# Designing a minibinder against a polyisoprenoid-binding protein

The target is a polyisoprenoid-binding protein from Campylobacterota.

Target sequence: MKMIHTLALTTLLGLTAASATEYLVDSTHSTVGFKIRHMMVASVRGTFKKYSGHYDYNPKTHQIKSLEGTAQIASIFTDDKQRDEHLRSKDFFDAEKYPKMTLKLIKHTGDKALVELTIKGITKQVEFDVDYLSNESKDPWGAIKTGFELHGKISRKAYNILFNKILETGGVAVGDEVKINLELEGIKVDKKS

Starting binder: SEEERDKKIVRAMIRAFEDYVEQNPDIDDEEQRRLMFRLARLVRKSGNPEEALKEFKKVLEEQ

Every structure and binding outcome here comes from computation, not experiment.

Trial 1. Set against the starting binder, L39→M + R44→E is predicted to bind more weakly. Both positions lie in the binder's second helix. Residue 39 shifts from the target's L24 to its V189, while residue 44 stays at the fringe. The binder also loses D6's salt bridge to target K191 and M36's packing against target I187. Despite new contacts elsewhere, the pair is dropped, and neither replacement can be blamed alone.

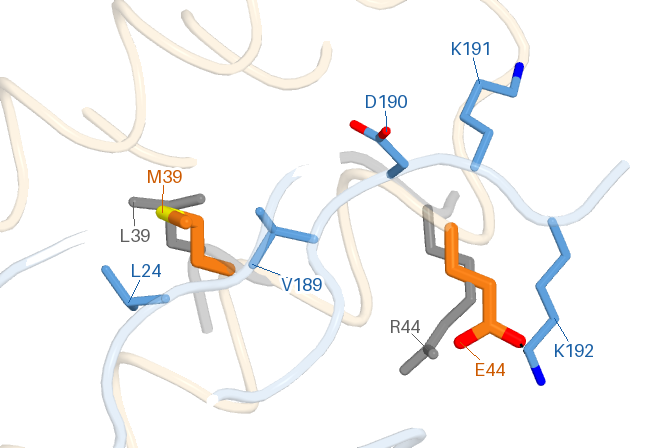
L39→M + R44→E near target L24, V189 and K191, with old side chains in gray, new ones in orange and target residues in blue. Dashes in these pictures mark polar contacts in a single prediction; some don't hold up in repeat predictions, and the text doesn't count them.

Trial 2. V10→I, in the first helix, helps predicted binding. Valine only grazes the target's V189, whereas isoleucine rests against both V189 and target E22. The extra carbon probably fills a small gap. I10 is carried forward.

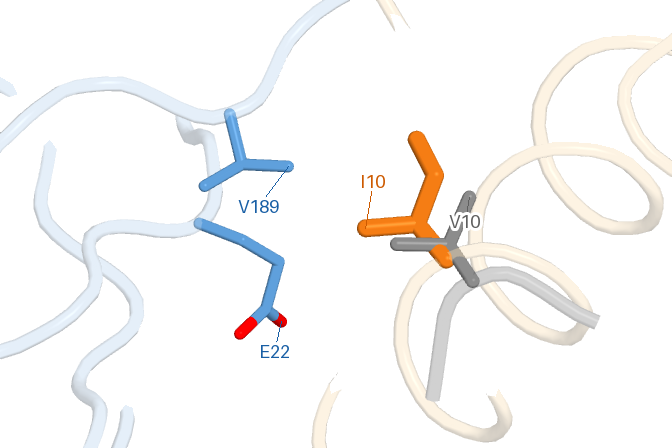
V10→I beside target E22 and V189.

Trial 3. With D6→K in the first helix, expected affinity is lower than for the best design so far. Reversing the charge trades a salt bridge with the target's K191 for one with its neighbor D190. The two pairings appear unequal, perhaps because the new lysine sits near positively charged K191. D6 stays.

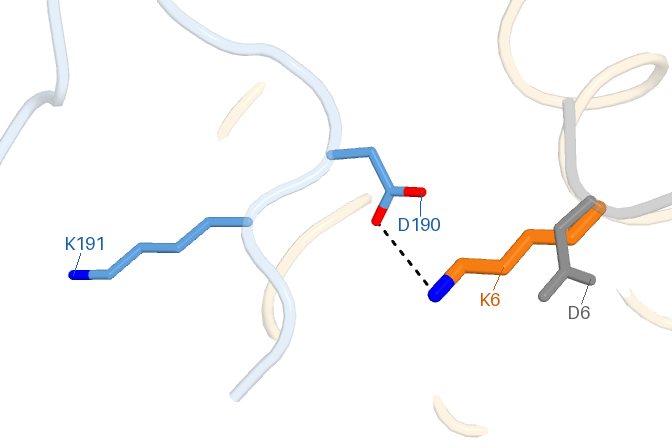
D6→K beside target D190 and K191.

Trial 4. The computed affinity of I10→Y comes out far behind. Isoleucine's packing against target E22 and V189 gives way to faint contact with V189 and K191, and new hydrogen bonds elsewhere do not compensate. A spot that welcomes one extra carbon seems unable to seat an aromatic ring, so I10 remains.

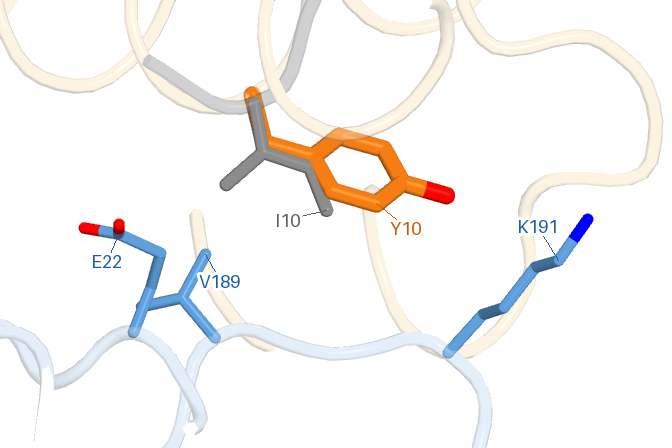
I10→Y with target E22, V189 and K191.

Trial 5. K7→E + I27→L is predicted to reduce affinity. In the first helix, K7 forms a salt bridge with target D56, while glutamate, sharing that partner's charge, finds no stable contact. Loop residue 27 keeps its backbone hydrogen bond to target K50. The lost bridge is the likelier cause, though it is not tested alone. Neither replacement is kept.

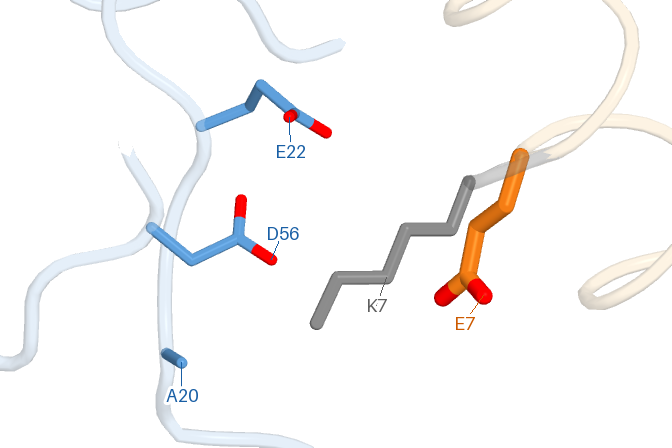
K7→E near target A20, E22 and D56.

Trial 6. The R44→K variant and the best design so far bind about equally in the model. Arginine lies against the target's S193, while lysine only brushes it and a few nearby residues. The binder's P49 gains contact with target K191. This edge position seems to accept either positive side chain, and R44 stays.

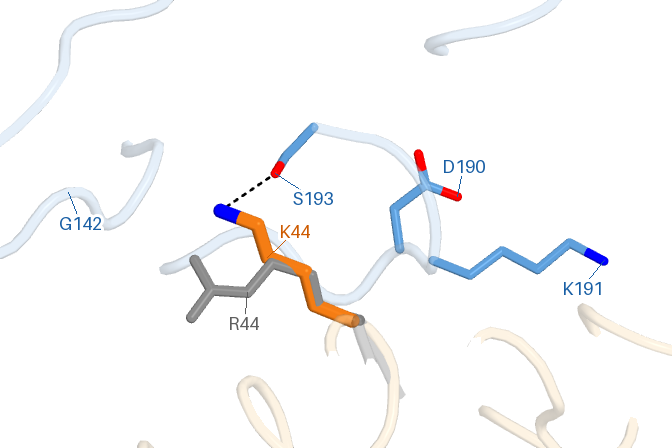
R44→K near target G142, D190, K191 and S193.

Trial 7. D29→P + M36→I improves predicted binding. At the start of the second helix, residue 29 gives up a salt bridge to target K50 and packs against target T28, while the binder's P25 picks up a backbone hydrogen bond to K50. Residue 36 leaves target D26 but holds on to L24 and I187. Proline often suits a helix's first turn, and isoleucine suits those greasy partners, so either could explain the gain, which comes despite some lost contacts elsewhere. Both are carried forward.

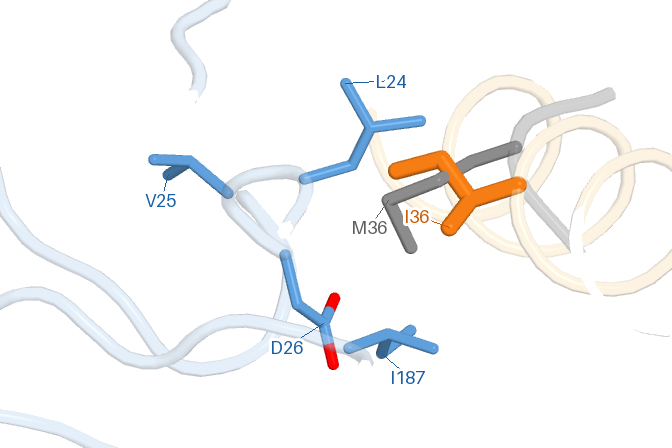
M36→I among target L24, V25, D26 and I187.

Trial 8. Once I27→D + R33→N is in the sequence, predicted affinity falls. Loop residue 27 loses its backbone hydrogen bond to target K50. In the second helix, asparagine makes hydrogen bonds to target D26 and T28, but lacks arginine's packing against D26 and its complementary charge. New hydrogen bonds do not guarantee a better design, and the pair is set aside.

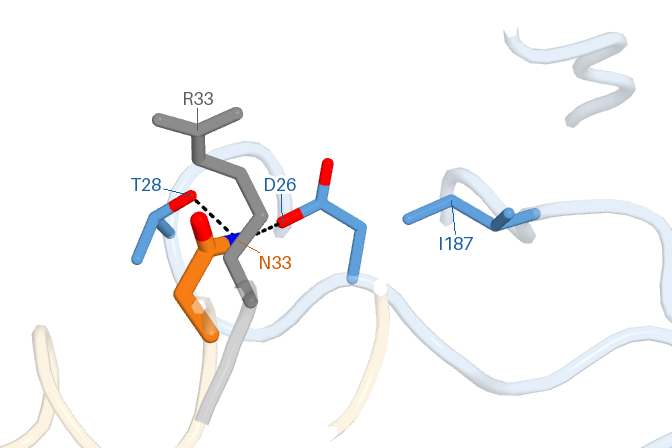
R33→N near target D26, T28 and I187.

Trial 9. V43→W, in the second helix, comes out far behind in modelled affinity. Valine sits against target D190 and K191, and tryptophan against V189 and K191. Meanwhile, the binder's D6 loses its bridge to K191, and its F17 comes off target L24. The bulky ring probably disturbs how the first helix settles, so V43 stays.

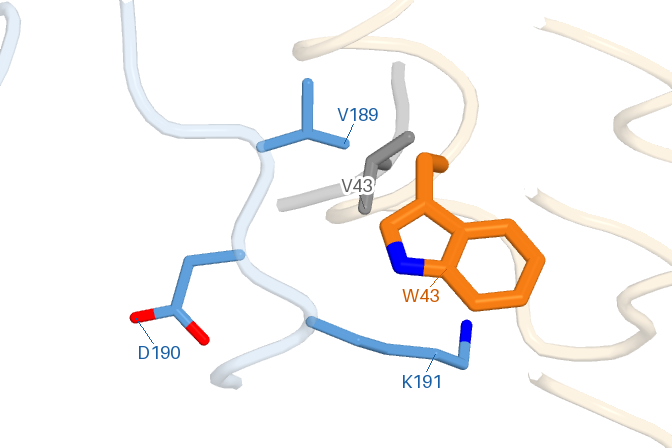
V43→W beside target V189, D190 and K191.

Trial 10. E18→D, in the first helix, is expected to reduce affinity. Both acids form a hydrogen bond with the target's H54, but only the longer glutamate also packs against it. Reach appears to matter as well as charge, and E18 is retained.

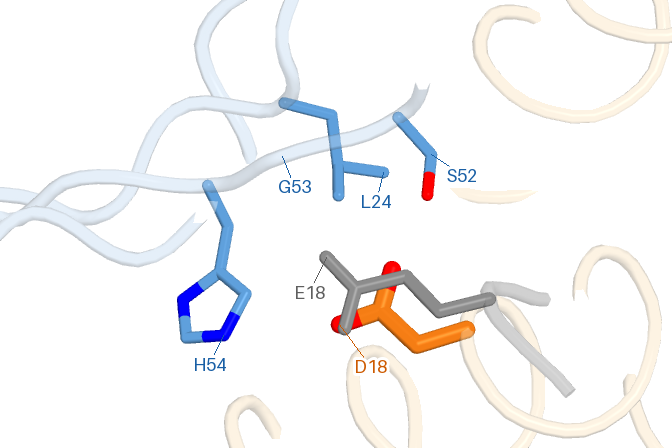
E18→D near target L24, S52, G53 and H54.

Trial 11. The F37→L variant is predicted to bind more tightly. In the second helix, phenylalanine touches target A143 and I187, and leucine only I187. The binder's I10 gains contact with target D190, while its I27 loses the hydrogen bond to target K50. These contacts do not clearly explain the gain, though a smaller side chain may let the helices settle better. L37 is carried forward.

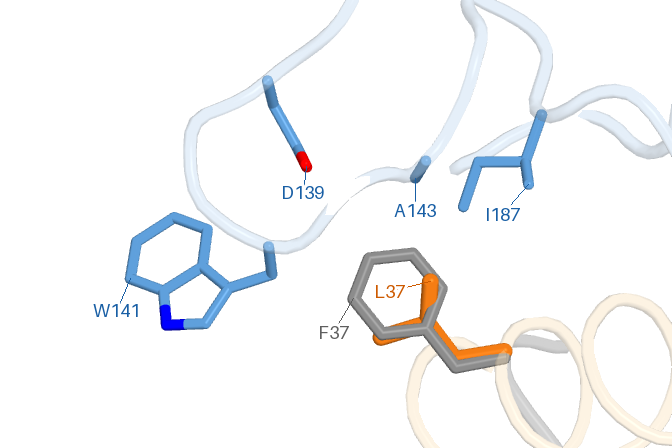
F37→L near target D139, W141, A143 and I187.

Trial 12. I27→V neither helps nor hurts predicted binding. Both side chains sit in the binder's loop, hardly reaching target K50, so trimming a carbon has little to disturb. I27 stays.

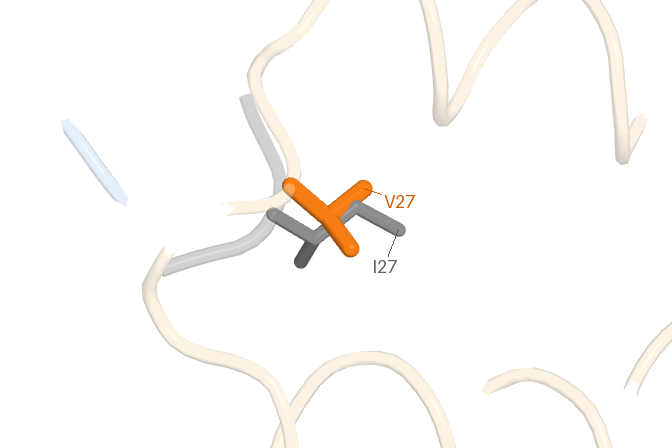
I27→V, with no target residue close enough to be drawn.

Trial 13. With I36→V, computed affinity is lower. Valine still meets target L24 and I187, but probably fills the space between them less fully. The binder's P29 also trades its packing on target T28 for a backbone hydrogen bond to target S27. I36 is kept.

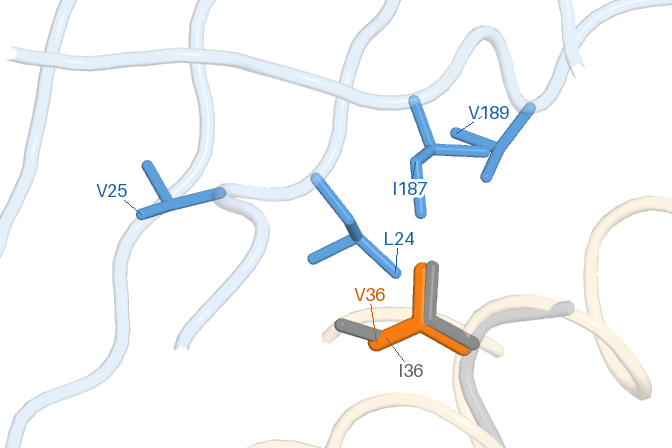
I36→V among target L24, V25, I187 and V189.

Trial 14. I27→D, this time alone, comes out behind in predicted affinity. The loop regains a backbone hydrogen bond to target K50, and the binder's Q32 adds a hydrogen bond to target S27, so the contacts do not explain the loss. Since valine is tolerated here, the loop may prefer a nonpolar residue for its own shape. I27 remains.

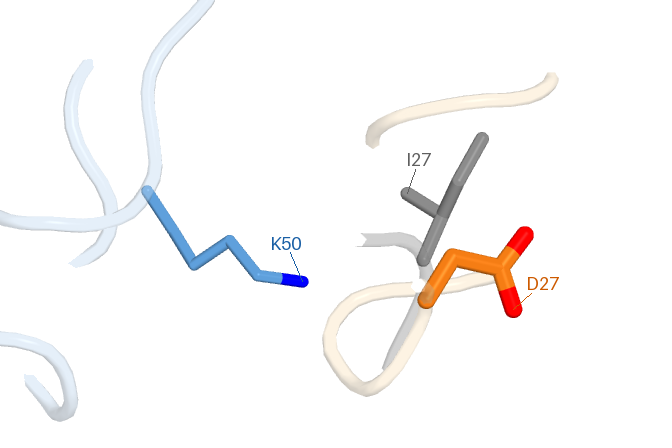
I27→D beside target K50.

Trial 15. D6→E is predicted to preserve affinity. Glutamate keeps the salt bridge to target K191, though not aspartate's packing against it, and the binder's R33 gains a bridge to target D139. Taken with the lysine trial, this suggests that negative charge matters more here than length. D6 stays.

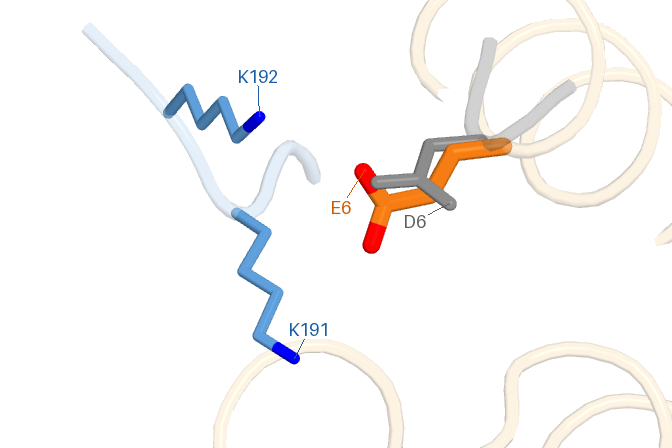
D6→E beside target K191 and K192.

Trial 16. F17→L + R44→K binds more weakly in the model. In the first helix, phenylalanine packs against target L24, which leucine scarcely reaches, and the binder's I10, I14 and P29 each lose a contact. Lysine 44 settles against target S193. Because R44→K was neutral in an earlier design, suspicion falls on the missing ring. Neither replacement is kept.

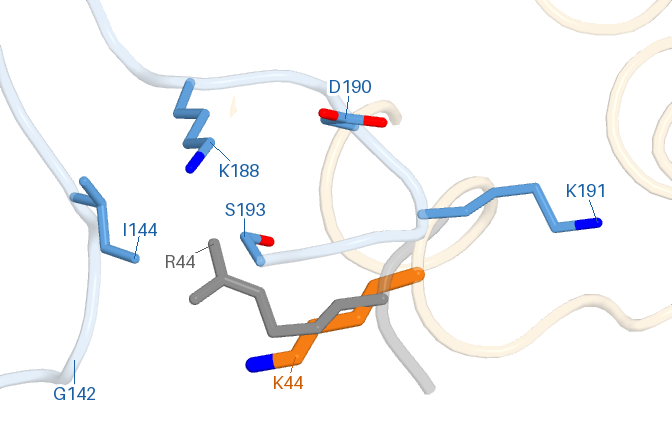
R44→K near target G142, I144, K188, D190, K191 and S193.

Trial 17. R11→N + V43→K hurts predicted binding badly, and the model cannot place the binder reliably. In the first helix, R11 had bridged target E22 and D56, salt bridges that neutral asparagine cannot make. Lysine 43 puts a positive charge where valine lay against target D190 and K191. Either could be responsible, and both are dropped.

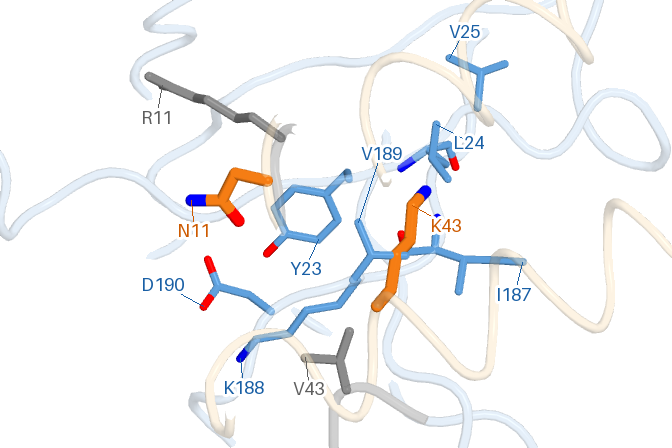
R11→N + V43→K laid onto the earlier design's pose, near target L24, I187, V189 and D190.

Trial 18. With I14→Y + V21→A, both in the first helix, expected affinity is far lower, and no dependable binding arrangement emerges. I14 had nestled among target E22, L24, H54 and V189, whereas V21 only skimmed target S52. Crowding by tyrosine is the likelier problem, though the two are not separated. Neither is kept.

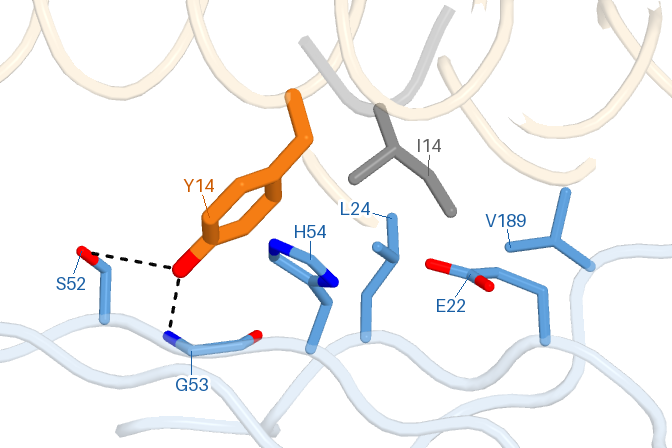
I14→Y among target E22, L24, H54 and V189.

The best design overall comes from trial 11 and carries V10→I + D29→P + M36→I + F37→L. It is predicted to bind far better than the start, with a confidently modelled interface.

Final binder: SEEERDKKIIRAMIRAFEDYVEQNPDIDPEEQRRLILRLARLVRKSGNPEEALKEFKKVLEEQ

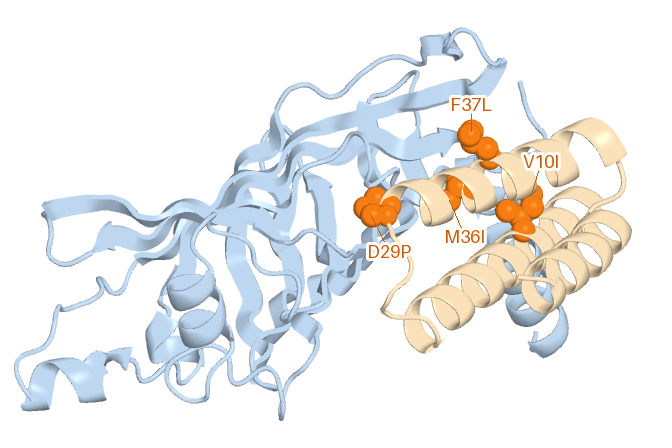
The final complex, with the target in pale blue, the binder in pale orange and side chains that differ from the start as orange spheres.

For this target, the predictions favor closely fitted nonpolar side chains over the patch formed by its L24, I187 and V189. On the binder, that means isoleucine at 10 and 36, leucine at 37 and compact valine at 43. The binder's I14 and F17 also look worth preserving, though each was changed only in a pair.

Around that patch, the favored binder has an acid at 6 for target K191, arginine at 11 for target E22 and D56, and glutamate at 18, long enough to lie against target H54. The binder's own E22 pairs with target K100, while its P29 and R33 rest on the target loop around T28. Binder positions 27 and 44 tolerate conservative swaps.

The predictions argue against large aromatic rings at binder positions 10 and 43, and probably 14, as well as lysine at 6, aspartate at 27 and shorter side chains at 18 or 36. They reward a good fit more consistently than added bulk or extra hydrogen bonds.